Designing a minibinder against a Desulfuromonas flagellar operon protein

The target is a flagellar operon protein from Desulfuromonas, or possibly one domain of it. Its site combines largely hydrophobic strands, a short helix and neighbouring loops. The binder, 89 residues long, meets this surface with its first helix, its second strand and a long loop.

Target sequence: MATPAVRHAAKDVGTIRFSAHSRQRMLKRGVQFSAGQLARIEEALITLQHKGSRTSVVMVDGAALVVSVPQATVVTVVDQAGLRDQVFTNIDSAVFA

Starting binder sequence: MKRRLTIRERVRMSFRQLLSFLFELGKLGLRIEITFNNGNAFDPDDPDDPDKPQPVDFTIVVEGPPSQARRRDRRIRRRIRRILRRAAQ

Predicted starting complex, target first:
Amino acid sequence: MATPAVRHAAKDVGTIRFSAHSRQRMLKRGVQFSAGQLARIEEALITLQHKGSRTSVVMVDGAALVVSVPQATVVTVVDQAGLRDQVFTNIDSAVFA
Amino acid sequence: MKRRLTIRERVRMSFRQLLSFLFELGKLGLRIEITFNNGNAFDPDDPDDPDKPQPVDFTIVVEGPPSQARRRDRRIRRRIRRILRRAAQ
Repeated sequence: MATPAVRHAAKDVGTIRFSAHSRQRMLKRGVQFSAGQLARIEEALITLQHKGSRTSVVMVDGAALVVSVPQATVVTVVDQAGLRDQVFTNIDSAVFA
Repeated sequence: MKRRLTIRERVRMSFRQLLSFLFELGKLGLRIEITFNNGNAFDPDDPDDPDKPQPVDFTIVVEGPPSQARRRDRRIRRRIRRILRRAAQ
């Protein structure tokens, strides 16, 4: 028997993951997200999931996150200074966290 | 109940210009959502050039406090359009 689960708002919020590529970009650029920023990003993910978005840009303070919504995964992190080698297709939305 | 201001725009801009626009919008401190009406912002047929302008057709939704006046809406619309024009230059 599966344990009866009380649904919790935090469990209904997709826990966002960071791909290996995005983590490498964050290290290279010195980008870290506070717990508060991560909470805002995860709230944005819920909004995107309800809209049925697939690939979205999430703006959080000084960073742009390219997010695969069905995978709940940050695919890469971009700032204006670092946009030399990156091309993104099929972006259907943007949200500001 | 919250008010929603909707702005629809068609412009030509590169991905780099789009990011510039998004960063400037973020400074406004407004609750904004953007939908790209043509299914995606950027054409997969030429994915390697972030500086190539492409047609972008999008809807910007700005949510505001319930006590909005039409005058404030006009100012927000003008400010967002100005930011768009600067980014698309």

All structures and binding effects here are computed, and only experiments could confirm them. Each design is compared with the parent sequence, meaning the best so far. Mutations are always in the binder.

What does L22Y do? Binder Leu22, in the first helix, rests against the target's Val57, Met59, Ala94 and Phe96. The predicted effect is neutral, and the parent sequence stays. Tyrosine reaches the same hydrophobic partners, so the patch seems to have room for a ring without rewarding it.

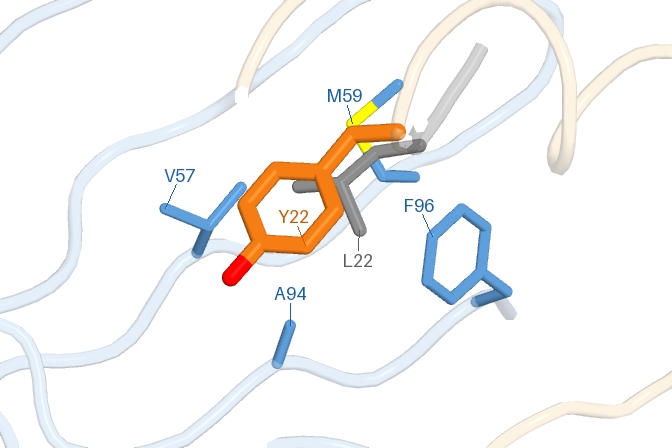
L22Y beside target Val57, Met59, Ala94 and Phe96, with the old side chain gray, the new one orange and target residues blue. Dashes in these pictures mark polar contacts in a single prediction; the discussion ignores those that don't recur across predictions.

What about D49A, in the loop where binder Asp49 only grazes target Val87? The predicted effect is positive, and Ala49 joins the parent sequence. Alanine settles against Val87, probably because a methyl group suits that nonpolar neighbour better than a carboxylate that prefers water.

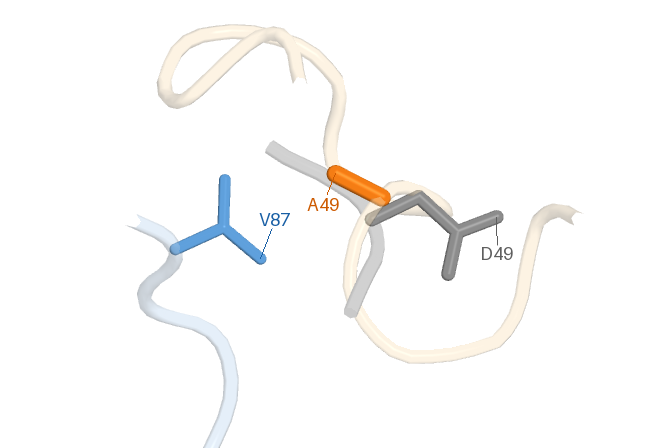
D49A beside target Val87.

How does L22I fare, putting an isomer of leucine against the target's Val57, Met59, Ala94 and Phe96? Its predicted effect is negative. Isoleucine keeps Met59 and Phe96 but loses Val57 and Ala94, while binder Phe23 slips from target Gly62 and Ala63. Branching next to the backbone, which leucine and tyrosine both avoid, may fit this helical position poorly.

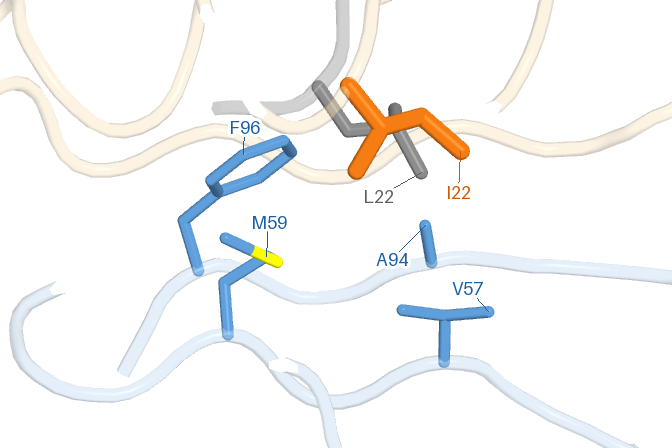
L22I with target Val57, Met59, Ala94 and Phe96.

What happens with I34H? Binder Ile34 touches target Phe96 and forms a backbone hydrogen bond with Ala94, pairing the strands of the two proteins. The predicted effect is negative. Histidine contacts both residues, but the hydrogen bond is gone, suggesting that this polar ring disturbs the pairing.

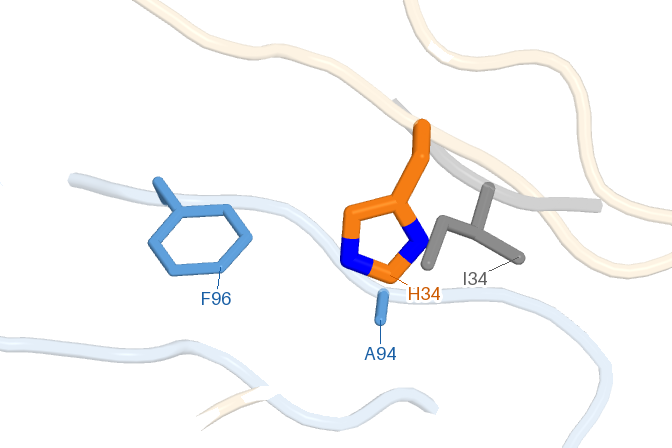
I34H with target Ala94 and Phe96.

Suppose I34Y and F36L come together? Binder Ile34 lies against target Ala94 and Phe96, while binder Phe36 covers Ile91, Asp92 and Ser93 and bonds to Asp92 through its backbone. Here the predicted effect is strongly negative. Both backbone bonds survive, but Tyr34 leaves Phe96, and Leu36 leaves Ile91 and Ser93. Strand pairing alone appears insufficient, though either mutation could be responsible.

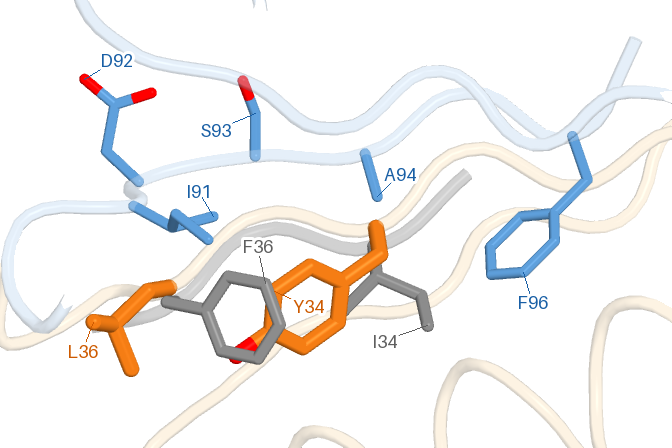
I34Y and F36L with target Ile91, Asp92, Ser93, Ala94 and Phe96.

What comes of S20L, at a helical serine with no lasting target contact? The predicted effect is neutral, so serine remains. Leucine reaches target Leu83, but a contact at the rim of the interface may bury too little surface to matter.

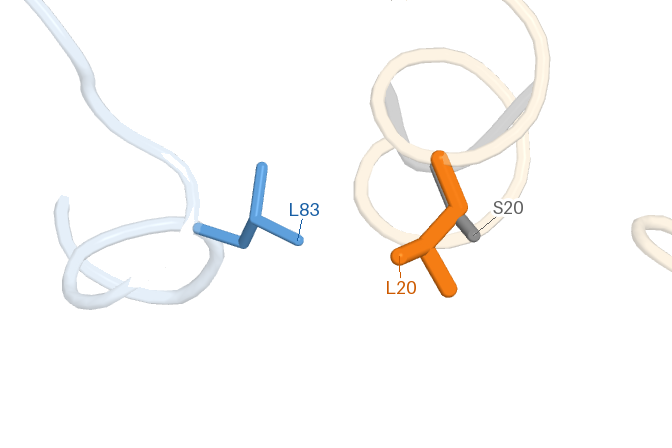
S20L near target Leu83.

How do F23L and F36M combine? Binder Phe23 spans the target's Met59, Gly62, Ala63, Ala64, Asp79 and Gln80, and binder Phe36 covers Ile91 through Ser93. The pair has a strongly negative predicted effect. Leu23 retains only Met59, and Met36 loses Ile91. Broad aromatic faces probably fill these spaces better, although the loss cannot be divided between the mutations.

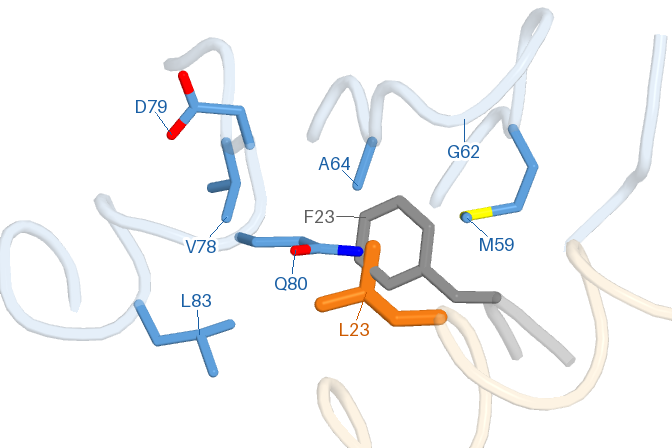
F23L with target Met59, Gly62, Ala64, Asp79 and Gln80.

What follows from G26E, where binder Gly26 scarcely reaches target Phe96? The predicted effect is positive, and Glu26 is carried forward. Glutamate lies against the target's Asp61 and Phe96 and hydrogen bonds to the backbone of Val60, Asp61 and Gly62. Backbone NH groups in a turn can cradle a carboxylate, which plausibly outweighs repulsion from Asp61.

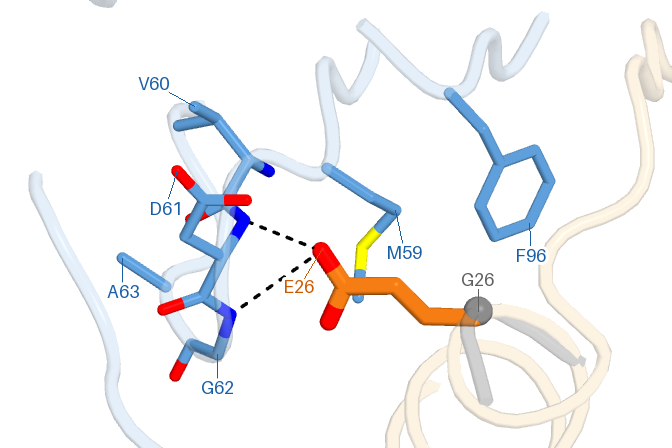
G26E with target Val60, Asp61, Gly62 and Phe96.

How does R16W turn out? Binder Arg16 hydrogen bonds to the backbone of target Leu83 and sits near the like charge of Arg84. The predicted effect is negative. Tryptophan leans on both residues but lacks that bond, and binder Leu19 loses its contact with Leu83. The bulky ring may disrupt neighbouring packing more than removing the charge helps.

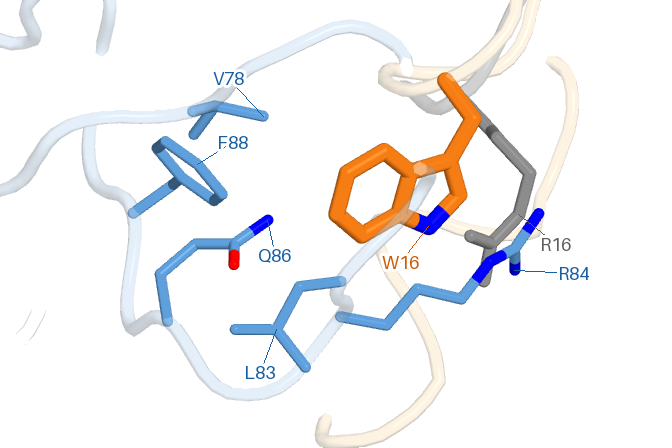
R16W with target Leu83 and Arg84.

What if E26F replaces the glutamate that touches target Phe96 and bonds to the backbone from Val60 to Gly62? A strongly negative effect is predicted. Phenylalanine still touches Asp61 and Phe96, but its ring cannot make those hydrogen bonds. This supports the idea that polar bonding is what makes glutamate useful here.

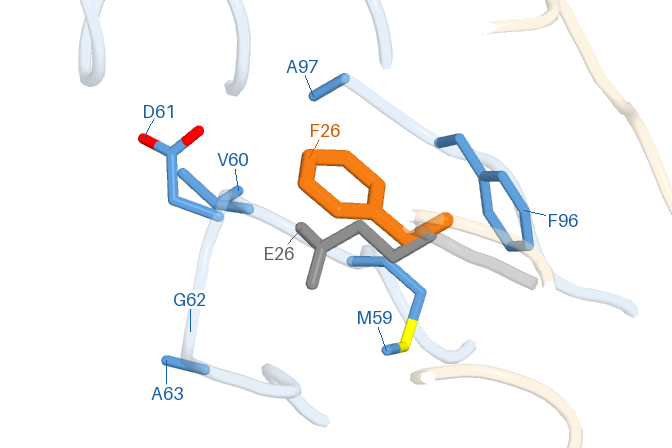
E26F with target Val60, Asp61, Gly62 and Phe96.

What does L19M bring, given that binder Leu19 contacts target Val78 and Leu83? The predicted effect is neutral, leaving the parent sequence unchanged. Methionine keeps Leu83 and loses Val78, so a flexible hydrophobic chain seems an adequate substitute.

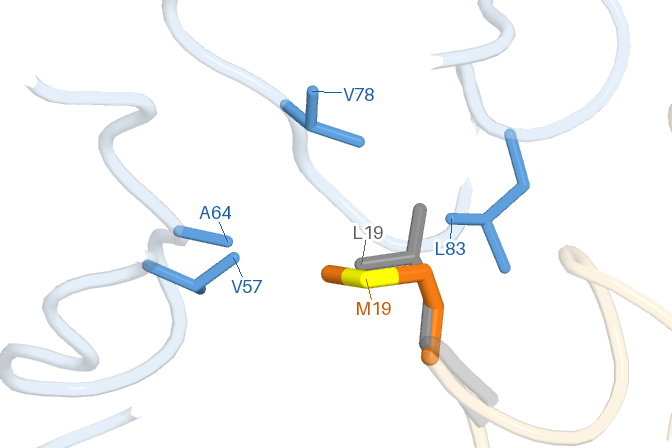
L19M with target Val78 and Leu83.

And L19M together with I32M? Binder Leu19 again starts against target Val78 and Leu83, while Ile32, in the strand, touches Phe96. This time the predicted effect is positive, and both methionines enter the parent sequence. Met19 contacts Leu83, Met32 keeps Phe96, and binder Phe15 and Glu26 gain target Phe88 and Met59, respectively. Since L19M alone is neutral, I32M probably supplies the gain, by itself or in concert with Met19, perhaps by letting nearby side chains settle.

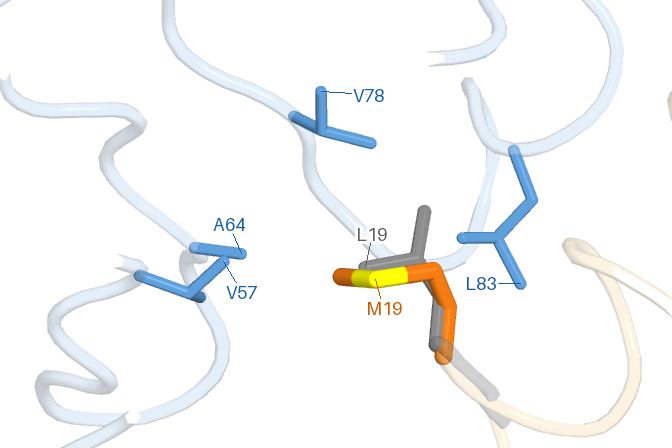
L19M with target Val57, Ala64, Val78 and Leu83.

What about S20E, where binder Ser20 now brushes target Leu83? The predicted effect is neutral, and the mutation is dropped. Glutamate finds no stable partner, consistent with a position that mostly faces solvent.

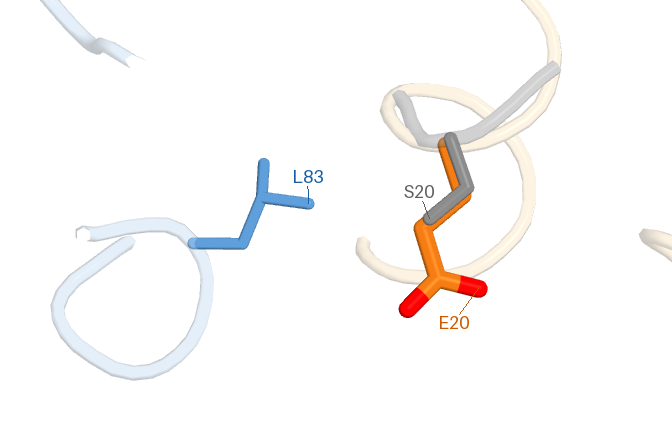
S20E near target Leu83.

Where do I34Q and D43E lead? Binder Ile34 bonds to the backbone of target Ala94 and touches Ala94 and Phe96, whereas Asp43 has no persistent contact. The predicted effect is strongly negative. Gln34 keeps only Phe96 and loses the backbone bond, while Glu43 stays clear of the target. The earlier histidine result makes position 34 the likelier cause, though this design does not isolate it.

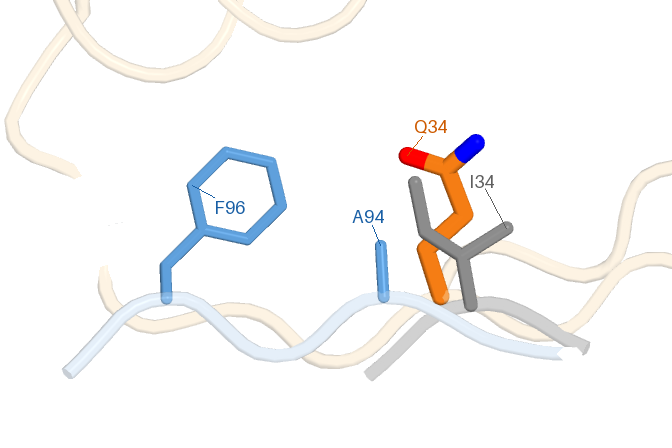
I34Q with target Ala94 and Phe96.

What happens when F23H accompanies E26R? Binder Phe23 fills the space from target Met59 to Gln80, and Glu26 bonds to the backbone from Val60 to Gly62. Together they give a strongly negative predicted effect. His23 hydrogen bonds to Gln80 but keeps only Met59 as a packing partner, and Arg26 bonds only to the Asp61 backbone. Either loss could matter, and placing a positive charge near Asp61 evidently does not compensate.

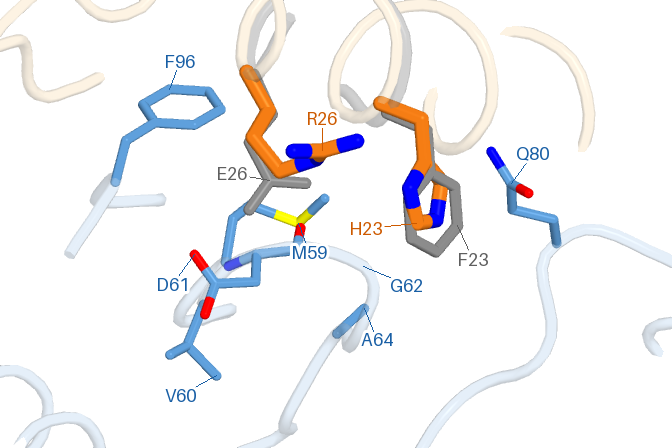
F23H and E26R with target Met59, Val60, Asp61, Gly62 and Gln80.

How does S20E behave alongside P55L? Binder Ser20 skims target Leu83, and Pro55, in the third strand, has no regular target contact. The predicted effect is neutral, and neither is kept. Glu20 hardly meets Leu83 and Leu55 stays out of the interface, which probably explains the indifference.

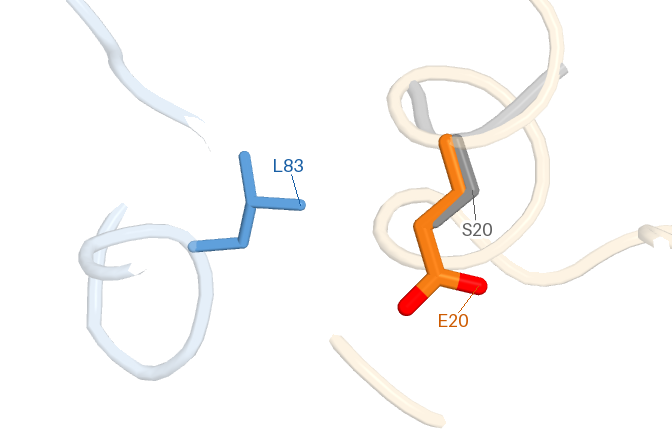
S20E beside target Leu83.

What results from F15R with N40D? Binder Phe15 nestles against target Val87, Phe88 and Ile91, while Asn40 hydrogen bonds along Thr89, Asn90 and Ile91. The effect is predicted to be neutral, so the parent sequence stands. Arg15 touches Phe88 and bonds to the backbone from Val87 to Thr89, whereas Asp40 disengages. The new bonds may offset the lost contacts.

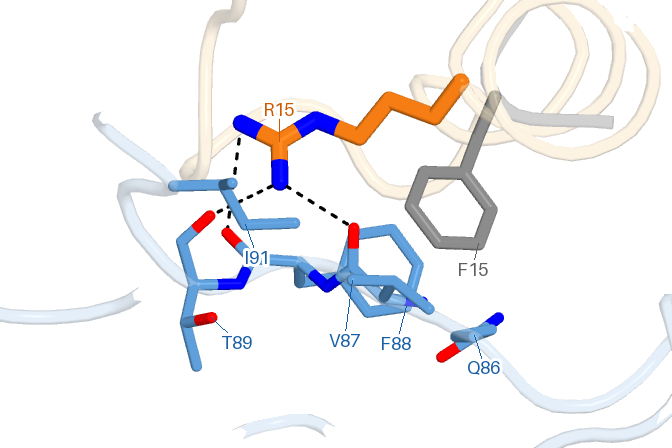
F15R with target Val87, Phe88, Thr89 and Ile91.

What does L22V do, with binder Leu22 currently against target Val57, Met59 and Ala94? The predicted effect is negative. Valine touches Met59 and Phe96 but misses Val57 and Ala94, and binder Glu26 loses its bond to Val60. As with isoleucine, branching near the backbone seems to limit reach and unsettle neighbours.

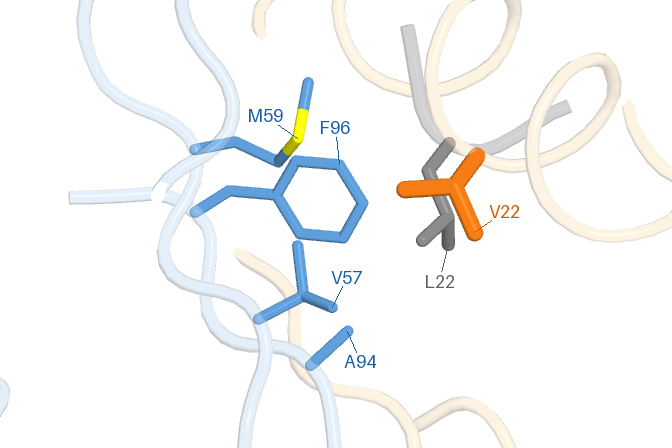
L22V with target Val57, Met59, Ala94 and Phe96.

How do F15D and T35N fare? Binder Phe15 contacts target Val87, Phe88 and Ile91, and Thr35 lightly brushes Lys51, Asp92 and Ser93. Their predicted effect is neutral, and neither is adopted. Asp15 touches Phe88 and bonds to its backbone, while Asn35 hydrogen bonds to Lys51. Polar contacts may again balance lost hydrophobic ones.

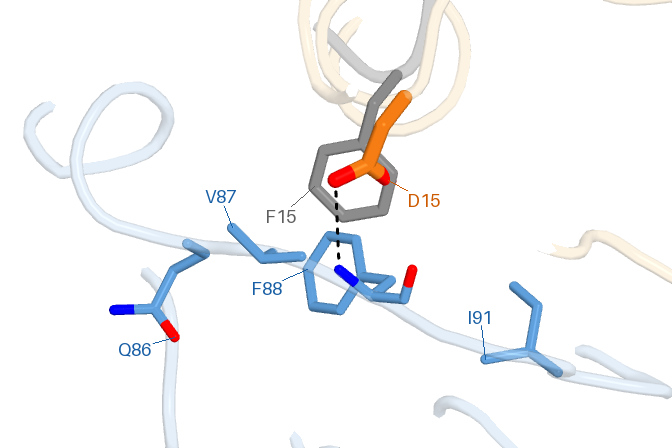
F15D with target Val87, Phe88 and Ile91.

The best design overall carries L19M, G26E, I32M and D49A. Its predicted improvement over the start is large, and its interface is modelled with confidence.

Final binder sequence: MKRRLTIRERVRMSFRQLMSFLFELEKLGLRMEITFNNGNAFDPDDPDAPDKPQPVDFTIVVEGPPSQARRRDRRIRRRIRRILRRAAQ

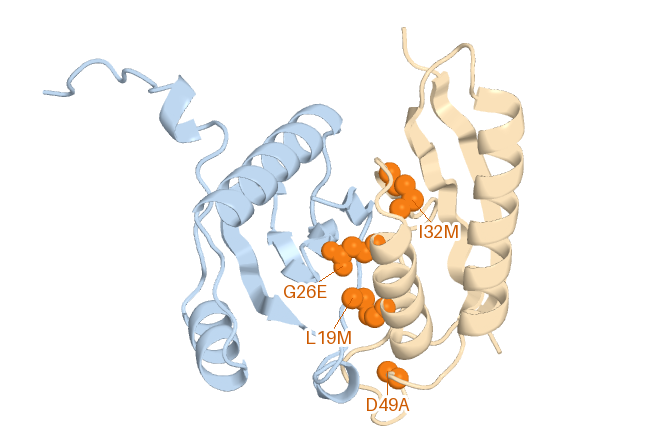
The final complex, with the target pale blue, the binder pale orange and side chains that differ from the start as orange spheres.

What, then, does this target want from a binder? The predictions favor a helix with leucine or tyrosine at position 22 over target Val57 and Met59, phenylalanine at 23 between Met59 and Gln80, and glutamate at 26 bonding to the backbone from Val60 to Gly62. They also favor a strand paired with target Asp92 and Ala94, carrying Ile34 and Phe36, with Met32 against Phe96. The support for Phe23, Phe36 and Met32 comes from paired mutations. Elsewhere, binder Met19 covers target Leu83, Glu33 forms a salt bridge with Lys51, and a small nonpolar residue at 49 suits Val87.

Binder position 20 looks permissive, and 15 accepts charged residues in the pairs tried. The predictions argue against isoleucine or valine at 22, tryptophan at 16, phenylalanine at 26, polar replacements at 34, and combinations that give up the phenylalanines at 23 or 36.